The target is the Cyanophage baseplate Pam3 plug gp18 domain-containing protein from Pseudomonadota.

Target sequence: MATYEIPLSPSNQRFKVTLNGIAYQLSLVWRNSSIGGWYLDIAQPDGTPLVTGIPLTLGTSIIEQYQHKIPGQLFVITRDGQNPTFDGLGTTTKLYWVDP

Starting nanobody, numbered sequentially: QLQLQESGPGLVKPSETLSLTCTVSGGSVSNRRYLWGWIRQPPGKGLEWIGHILQGGIADYNPSLENRVTISVDTSKNQFSLKLSSVTAADTAVYYCARRRIGSGSSDPLHYDYRGQGTLVTVSS

Folding the sequences together gives this model.
Amino acid sequence: MATYEIPLSPSNQRFKVTLNGIAYQLSLVWRNSSIGGWYLDIAQPDGTPLVTGIPLTLGTSIIEQYQHKIPGQLFVITRDGQNPTFDGLGTTTKLYWVDP
Amino acid sequence: QLQLQESGPGLVKPSETLSLTCTVSGGSVSNRRYLWGWIRQPPGKGLEWIGHILQGGIADYNPSLENRVTISVDTSKNQFSLKLSSVTAADTAVYYCARRRIGSGSSDPLHYDYRGQGTLVTVSS
């Protein structure tokens, strides 16, 4: 069982990553709603969507209900225990992958 | 009632690993609404945040300590633990375990709703 950080920066971004031997494309976008937040889209490497619009929140895996599409876990942790801020992504807000 | 109790050796030799356990009673380390943390207070100084952990095992640490610190959780024993490697006299402090509710409204990493009594760990030859 392997656990590792997915490195991020405080900007909208899209990149490819291999998780549990499977390649994905991840997209992070900040949405300027009244509450604000970082959102994750997960796609196949060619851009075919798997799951879209996943809010980055603390607690349980943010993909807990999507195991049939994406085997594994993604956890968000923040230094202050609050939901992510725009500027904190990659530093005070971290995203971790855990193999199934 | 929730109780947090630190346990572990009170004396650790320089260069060795400081190891502490927090035993939780009256509540569960498996509760996904909480972060479980360690803080310390060196003699004559203020509180310093060491780090905290989610029930699933993912932790975040004070950047000044992250190369030497590990926090882990053992849900079967209802415990979480601290290991701090390569200690020096500067690591002498009262160590506290603590619980924080996720989303509590405070950005202060020392803001905890429950804290143990603390245990003094002295690093000395």

All structures and effects on binding are a prediction model's presumably reasonable guesses, and none has been measured.

## Leucine at 109

What does P109L, in the binder's CDR3, do to binding? It is expected to reduce affinity sharply, so the starting design remains the incumbent. Binder P109 only grazes target R79, and the mutant cannot be placed on the target with confidence. So slight a contact does not explain the loss, though proline's rigid ring may help shape the loop.

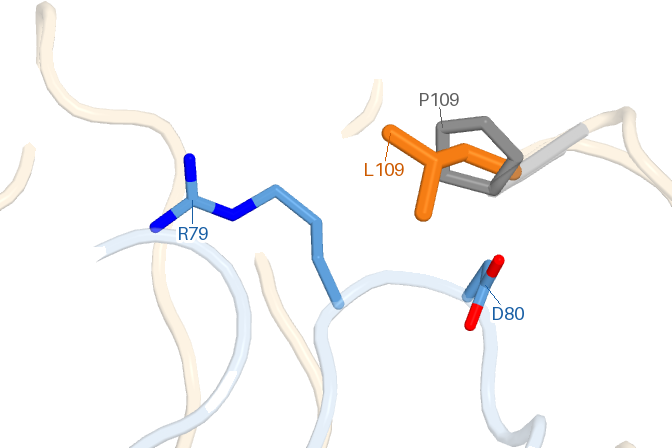
P109L laid onto the earlier pose near target R79 and D80, with the old side chain gray, the new one orange and target residues blue. Each close-up shows one of several predicted models, with close polar atoms joined by dashes; the discussion ignores those that don't recur across predictions.

## Proline at 59

How does CDR2 take A59P? Predicted affinity falls steeply, and the swap is dropped. Binder A59 brushes target I77 and Y96, while the mutant has no dependable bound arrangement. Proline restricts the backbone and removes its NH group, which could disturb the neighboring binder residues I58 and D60, both of which lie against the target.

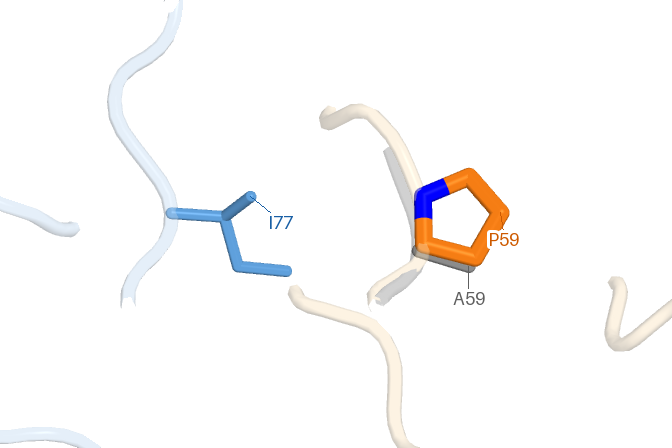
A59P overlaid on the earlier pose beside target I77.

## Serine at 32

What follows from shortening a CDR1 side chain with R32S? This swap is expected to enhance affinity, and the mutant becomes the incumbent. Binder R32 rests on target T60, whereas S32 sits against target G59. Glycine leaves the backbone exposed, so a small, uncharged partner may fit this loop more easily than a long, flexible arginine.

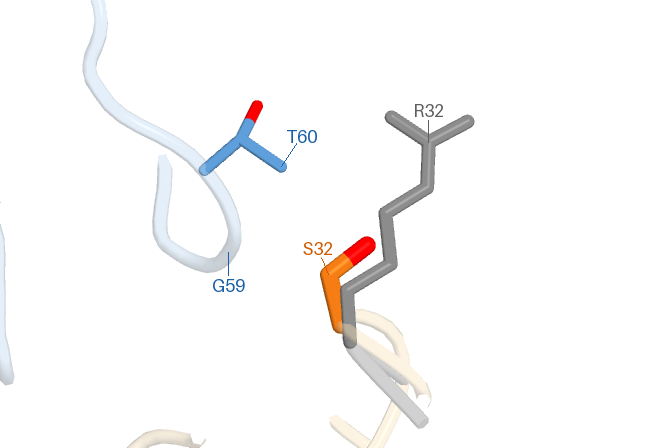
R32S next to target G59 and T60.

## Positions 104 and 107

Two CDR3 serines change in S104G/S107F: with what result? A large loss of affinity is predicted, and neither swap is kept. In the incumbent, S104 hydrogen-bonds to target Q82 and S107 lies against target D80. The mutant's placement is too uncertain to read contacts from. Glycine may loosen the loop, or phenylalanine may suit the acidic surface poorly, but the effects cannot be separated.

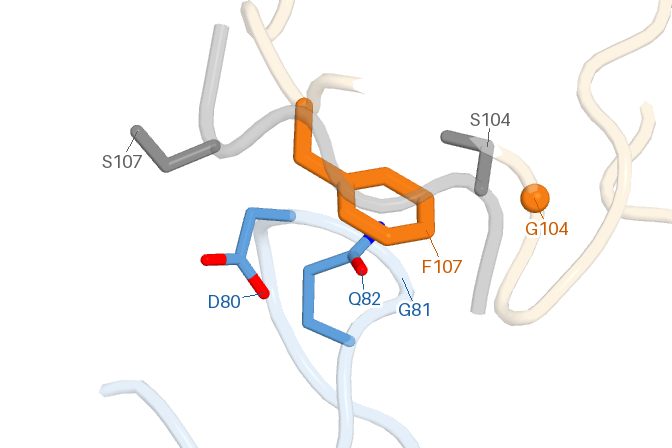
S104G/S107F superimposed on the earlier pose, with target D80, G81 and Q82.

## Tryptophan at 102

How does a larger hydrophobic residue, I102W, fare in CDR3? It is expected to reduce affinity greatly, so the incumbent stands. Binder I102 makes a nonpolar contact with target L58, and with tryptophan no reliable complex emerges. The broad, rigid indole probably fits badly where the compact isoleucine sits.

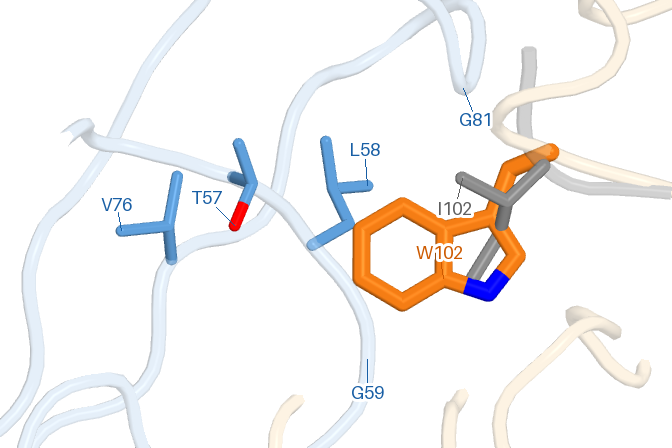
I102W set onto the earlier pose among target T57, L58, G59, V76 and G81.

## Positions 56 and 107

What about two small additions, G56S/S107T? The pair is expected to enhance affinity, and both swaps enter the incumbent. In CDR2, G56 hardly reaches target F75, but S56 settles against it. In CDR3, S107's contact with target D80 gives way to a light touch of T107 on target D80 and Q82. Better coverage of the aromatic ring is a plausible source of the gain, although neither swap is tested alone.

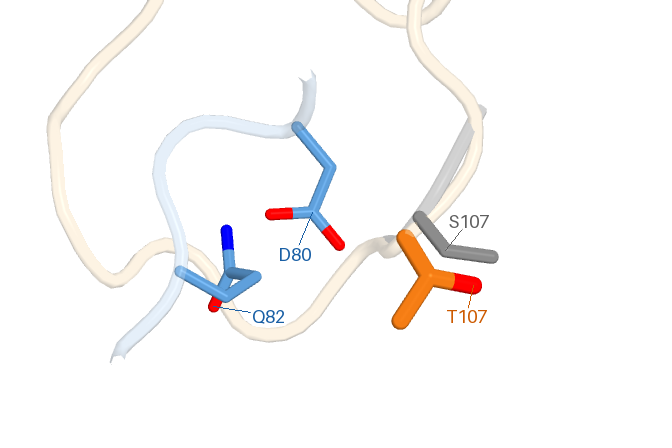
S107T alongside target D80 and Q82.

## Phenylalanine at 100

What happens when R100F trades a CDR3 charge for an aromatic ring? Modelled affinity drops heavily, and arginine stays. Binder R100 lies against target D80 and hydrogen-bonds to its backbone, while the mutant finds no convincing position. A phenylalanine side chain cannot donate that bond and brings no positive charge to this acidic spot, which likely accounts for the loss.

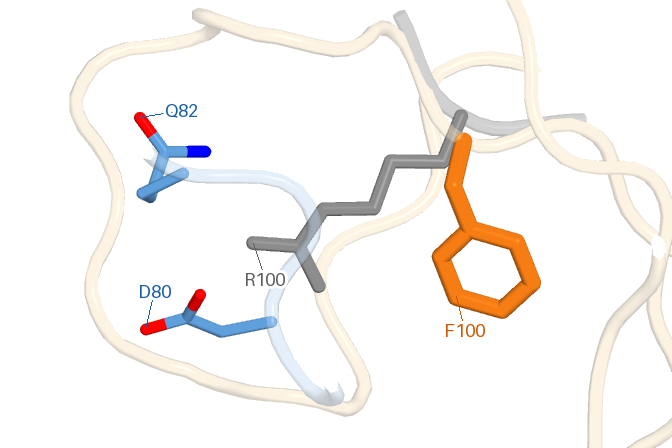
R100F placed on the earlier pose near target D80 and Q82.

## Positions 56 and 109

How does leucine at 109 do in company, as S56V/P109L? Together the swaps are expected to enhance affinity, giving a new incumbent. Binder V56 keeps the contact with target F75, now with a nonpolar side chain suited to the ring. L109 lies against target R79 and D80, where proline only skimmed the arginine. Binder T107 also closes onto target D80, while binder D60 loses its salt bridge to target K94.

P109L alone fares very badly in the starting design, so its effect seems to depend on the surrounding sequence. Neither swap can take sole credit here.

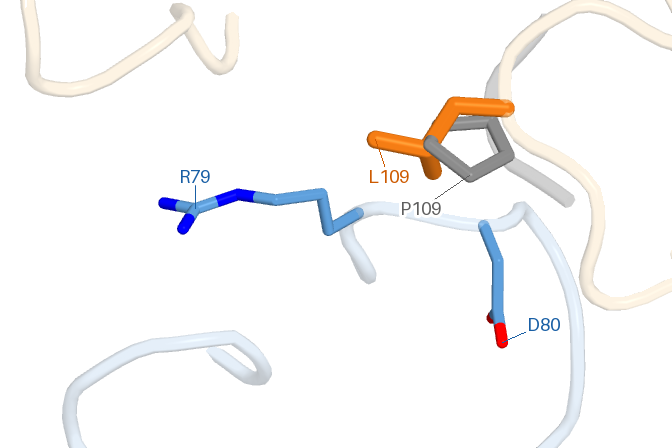
P109L beside target R79 and D80.

## Leucine at 105

What comes of giving a CDR3 glycine a side chain, G105L? Predicted binding weakens, and the incumbent is unchanged. The backbone of binder G105 hydrogen-bonds to target Q82, which L105 only grazes, and binder T107 loses its hold on target D80. Glycine may permit a backbone shape that aligns this stretch with the target loop.

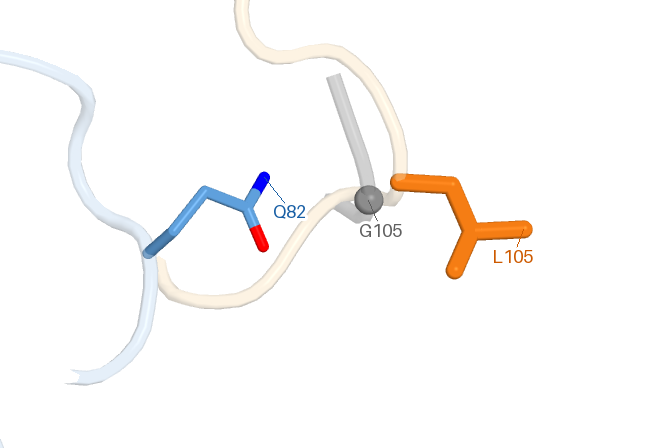
G105L near target Q82.

## Positions 56 and 59

Which way does V56H/A59P in CDR2 move affinity? The prediction is downward, so neither swap carries forward. H56 still meets target F75, P59 rests on target Y96 where alanine made only light contact, and binder D60 regains its salt bridge with target K94. These contacts do not explain the decline. Histidine's polarity or proline's backbone constraint could be responsible, the latter in keeping with A59P alone.

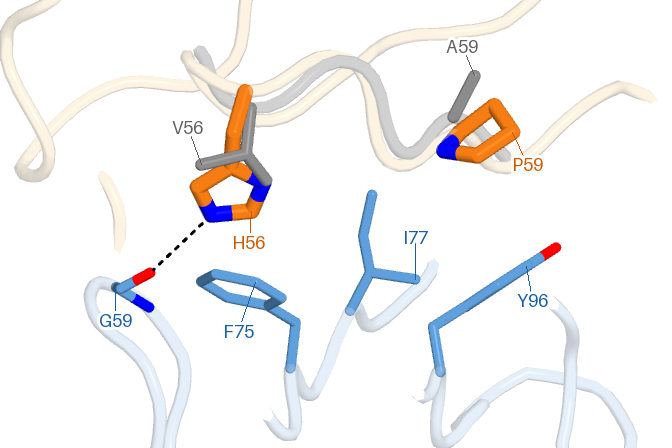
V56H/A59P with target G59, F75, I77 and Y96.

## Positions 60 and 104

What if D60S/S104R removes a negative charge from CDR2 and adds a positive one to CDR3? The mutant is expected to have reduced affinity and is set aside. Binder S60 still touches target I77 but gives up aspartate's packing and salt bridge with target R79. R104 bonds to target Q82 through its backbone, replacing serine's hydrogen bond. Binder H52 gains a bond to the backbone of target R79, and binder T107 slips from target D80. The missing salt bridge is a likely cost, though the pairing leaves that unproven.

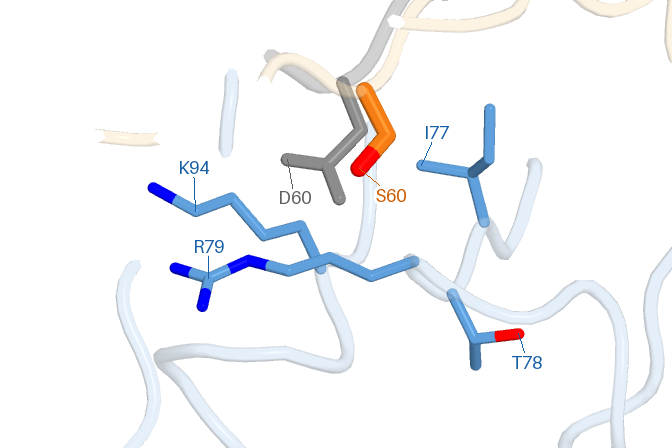
D60S among target I77, T78, R79 and K94.

## Positions 56 and 106

How do two aromatic residues, V56W/S106Y, compare with the incumbent? They are expected to reduce affinity and are not retained. Binder W56 reaches beyond target F75 to target G59 and T60. Y106 preserves serine's backbone hydrogen bond to target Q82, and binder S104 adds one. The wider contact gives no clear reason for the loss, though accommodating either ring may strain the fit.

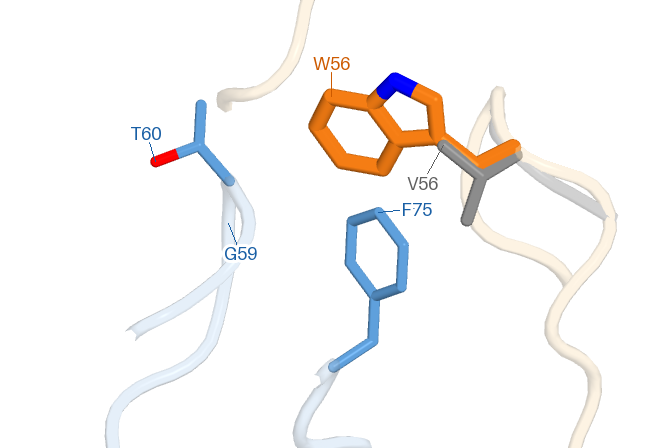
V56W against target G59, T60 and F75.

## Positions 60 and 107

What is the effect of D60Q/T107Y? Computed affinity goes down, leaving the incumbent in place. Binder Q60 lies along target I77, T78 and R79 and hydrogen-bonds to the backbone of target R79, T91 and T92, but the salt bridge is gone. Y107 contacts target Q82 instead of D80, and binder S104 loses its bond to that glutamine. The new neutral bonds may not repay the lost charge pair, or tyrosine may displace CDR3.

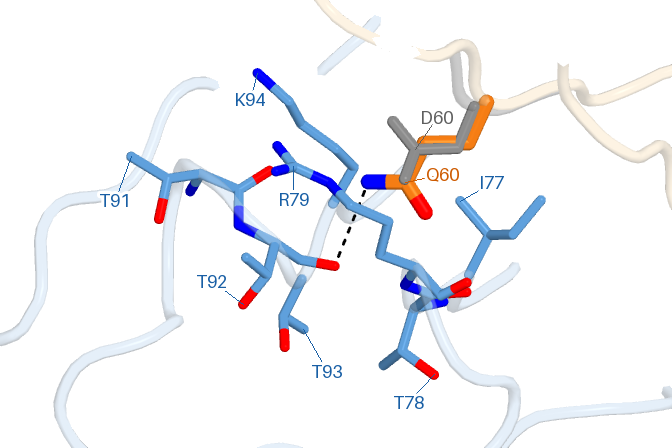
D60Q with target I77 to R79 and T91 to K94.

## Glycine at 56

What does restoring the original residue with V56G do now? It is expected to reduce affinity substantially, so valine stays. Binder V56 covers target F75, whereas glycine makes no lasting contact with the target. This single swap isolates the value of valine in the incumbent, probably as nonpolar packing. It also echoes the lone P109L mutant, which likewise combines G56 with L109 and fares very poorly.

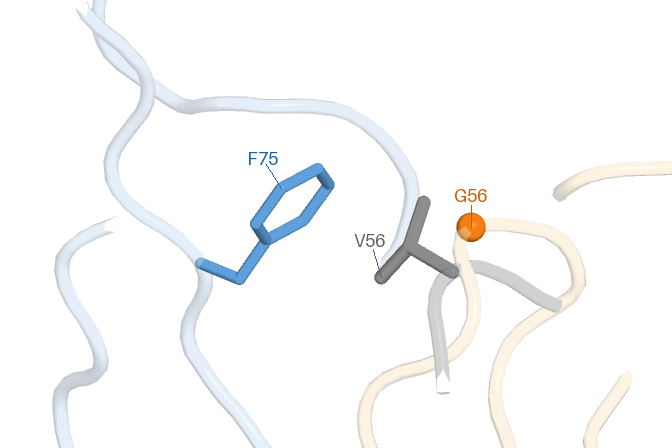
V56G beside target F75.

## Phenylalanine at 102

How does I102F, with a smaller ring than tryptophan, perform? Affinity is predicted to fall, and isoleucine is kept. Binder F102 retains the contact with target L58 and adds one with target G59, so lost contact is not the explanation. With both aromatic swaps disfavored, this site seems to prefer a branched aliphatic shape.

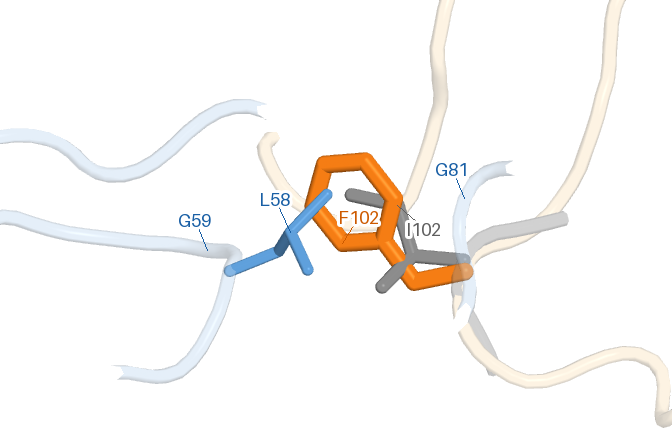
I102F near target L58, G59 and G81.

## Aspartate at 109

What does an acidic side chain, L109D, bring to CDR3? It is expected to reduce affinity, and the incumbent holds. Leucine lies against target R79 and D80, both of which aspartate scarcely reaches. Binder T107 also loses its packing on target D80, although binder D60 recovers the salt bridge to target K94. Aspartate offers less packing surface, and repulsion from target D80 may offset any attraction to the arginine.

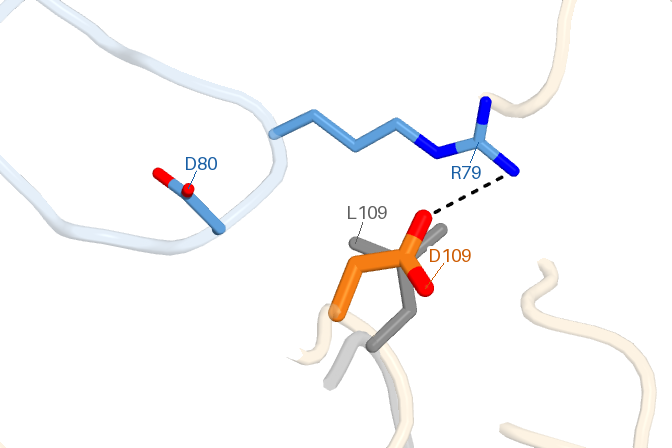
L109D next to target R79 and D80.

## Positions 52 and 100

Where does H52Y/R100T, spanning CDR2 and CDR3, leave the design? Expected affinity is far lower, and both swaps are discarded. Binder Y52 keeps histidine's contact with target I77 and its bond to the backbone of target T78, but no longer rests on target R79. T100 has no stable contact, forfeiting arginine's grip on target D80.

Binder G103 and S104 also lose their hydrogen bonds to target G81 and Q82. Binder L35 shifts from target I77 to L58, and binder I102 picks up target G59. Losing R100 plausibly unseats CDR3, consistent with R100F, but H52Y may contribute.

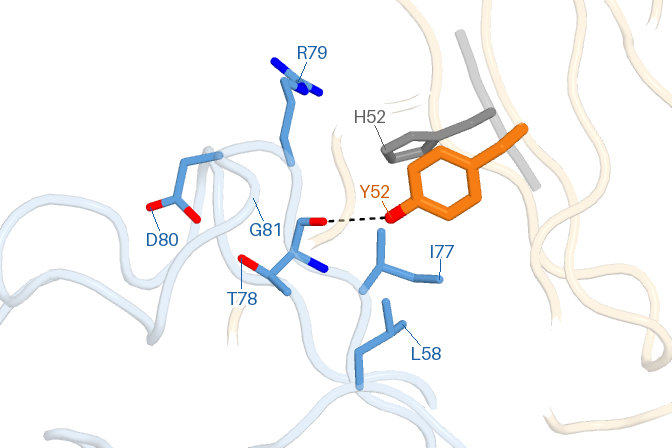
H52Y with target L58 and I77 to G81.

## What the target asks for

The best design overall is R32S/G56V/S107T/P109L, which is expected to have far higher affinity than the start and has a confidently modelled interface.

Final sequence: QLQLQESGPGLVKPSETLSLTCTVSGGSVSNSRYLWGWIRQPPGKGLEWIGHILQVGIADYNPSLENRVTISVDTSKNQFSLKLSSVTAADTAVYYCARRRIGSGSTDLLHYDYRGQGTLVTVSS

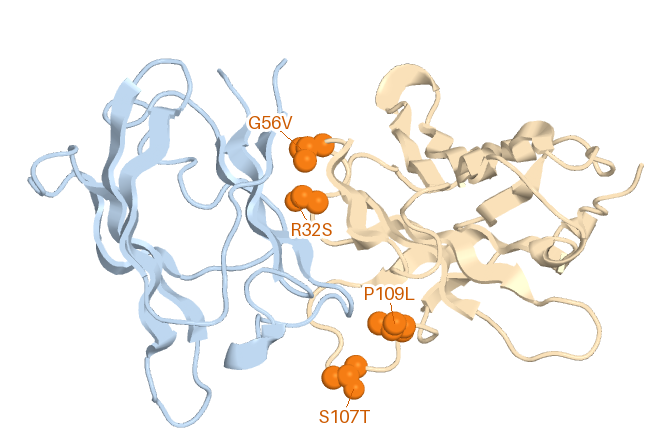
The whole final complex, with the target pale blue, the binder pale orange and side chains that differ from the start as orange spheres.

The predictions favor nonpolar cover for the target's strands. Binder L35, H52, L54 and I58 gather on target I77, and I58 also reaches target F75 and Y96. Valine at binder position 56 adds to the cover of target F75. Glycine there is strongly disfavored, and mutants carrying histidine or tryptophan also fall short.

Along the target loop from R79 to Q82, they favor specific polar partners. Binder D60 pairs with target R79, which is also flanked by binder W49, H52, P63 and L109. Binder R100 bonds to the backbone of target D80, and the binder's glycines and serines from 103 to 106 bond to target G81 and Q82. Threonine at 107 and leucine at 109 lie against target D80, with the leucine favored only in designs that also carry V56. Near target L58 and G59, the preference is for aliphatic I102 and small S32 on the binder.

The swaps to avoid, on these predictions, are aromatic residues at binder position 102, proline at 59, leucine at 105, aspartate at 109 and loss of R100. Replacing D60 or placing large side chains at 104, 106 or 107 also looks unfavorable, though that evidence comes only from paired swaps. Several disfavored mutants add contacts, so a close fit that preserves the existing polar bonds appears to matter more than touching more of the target.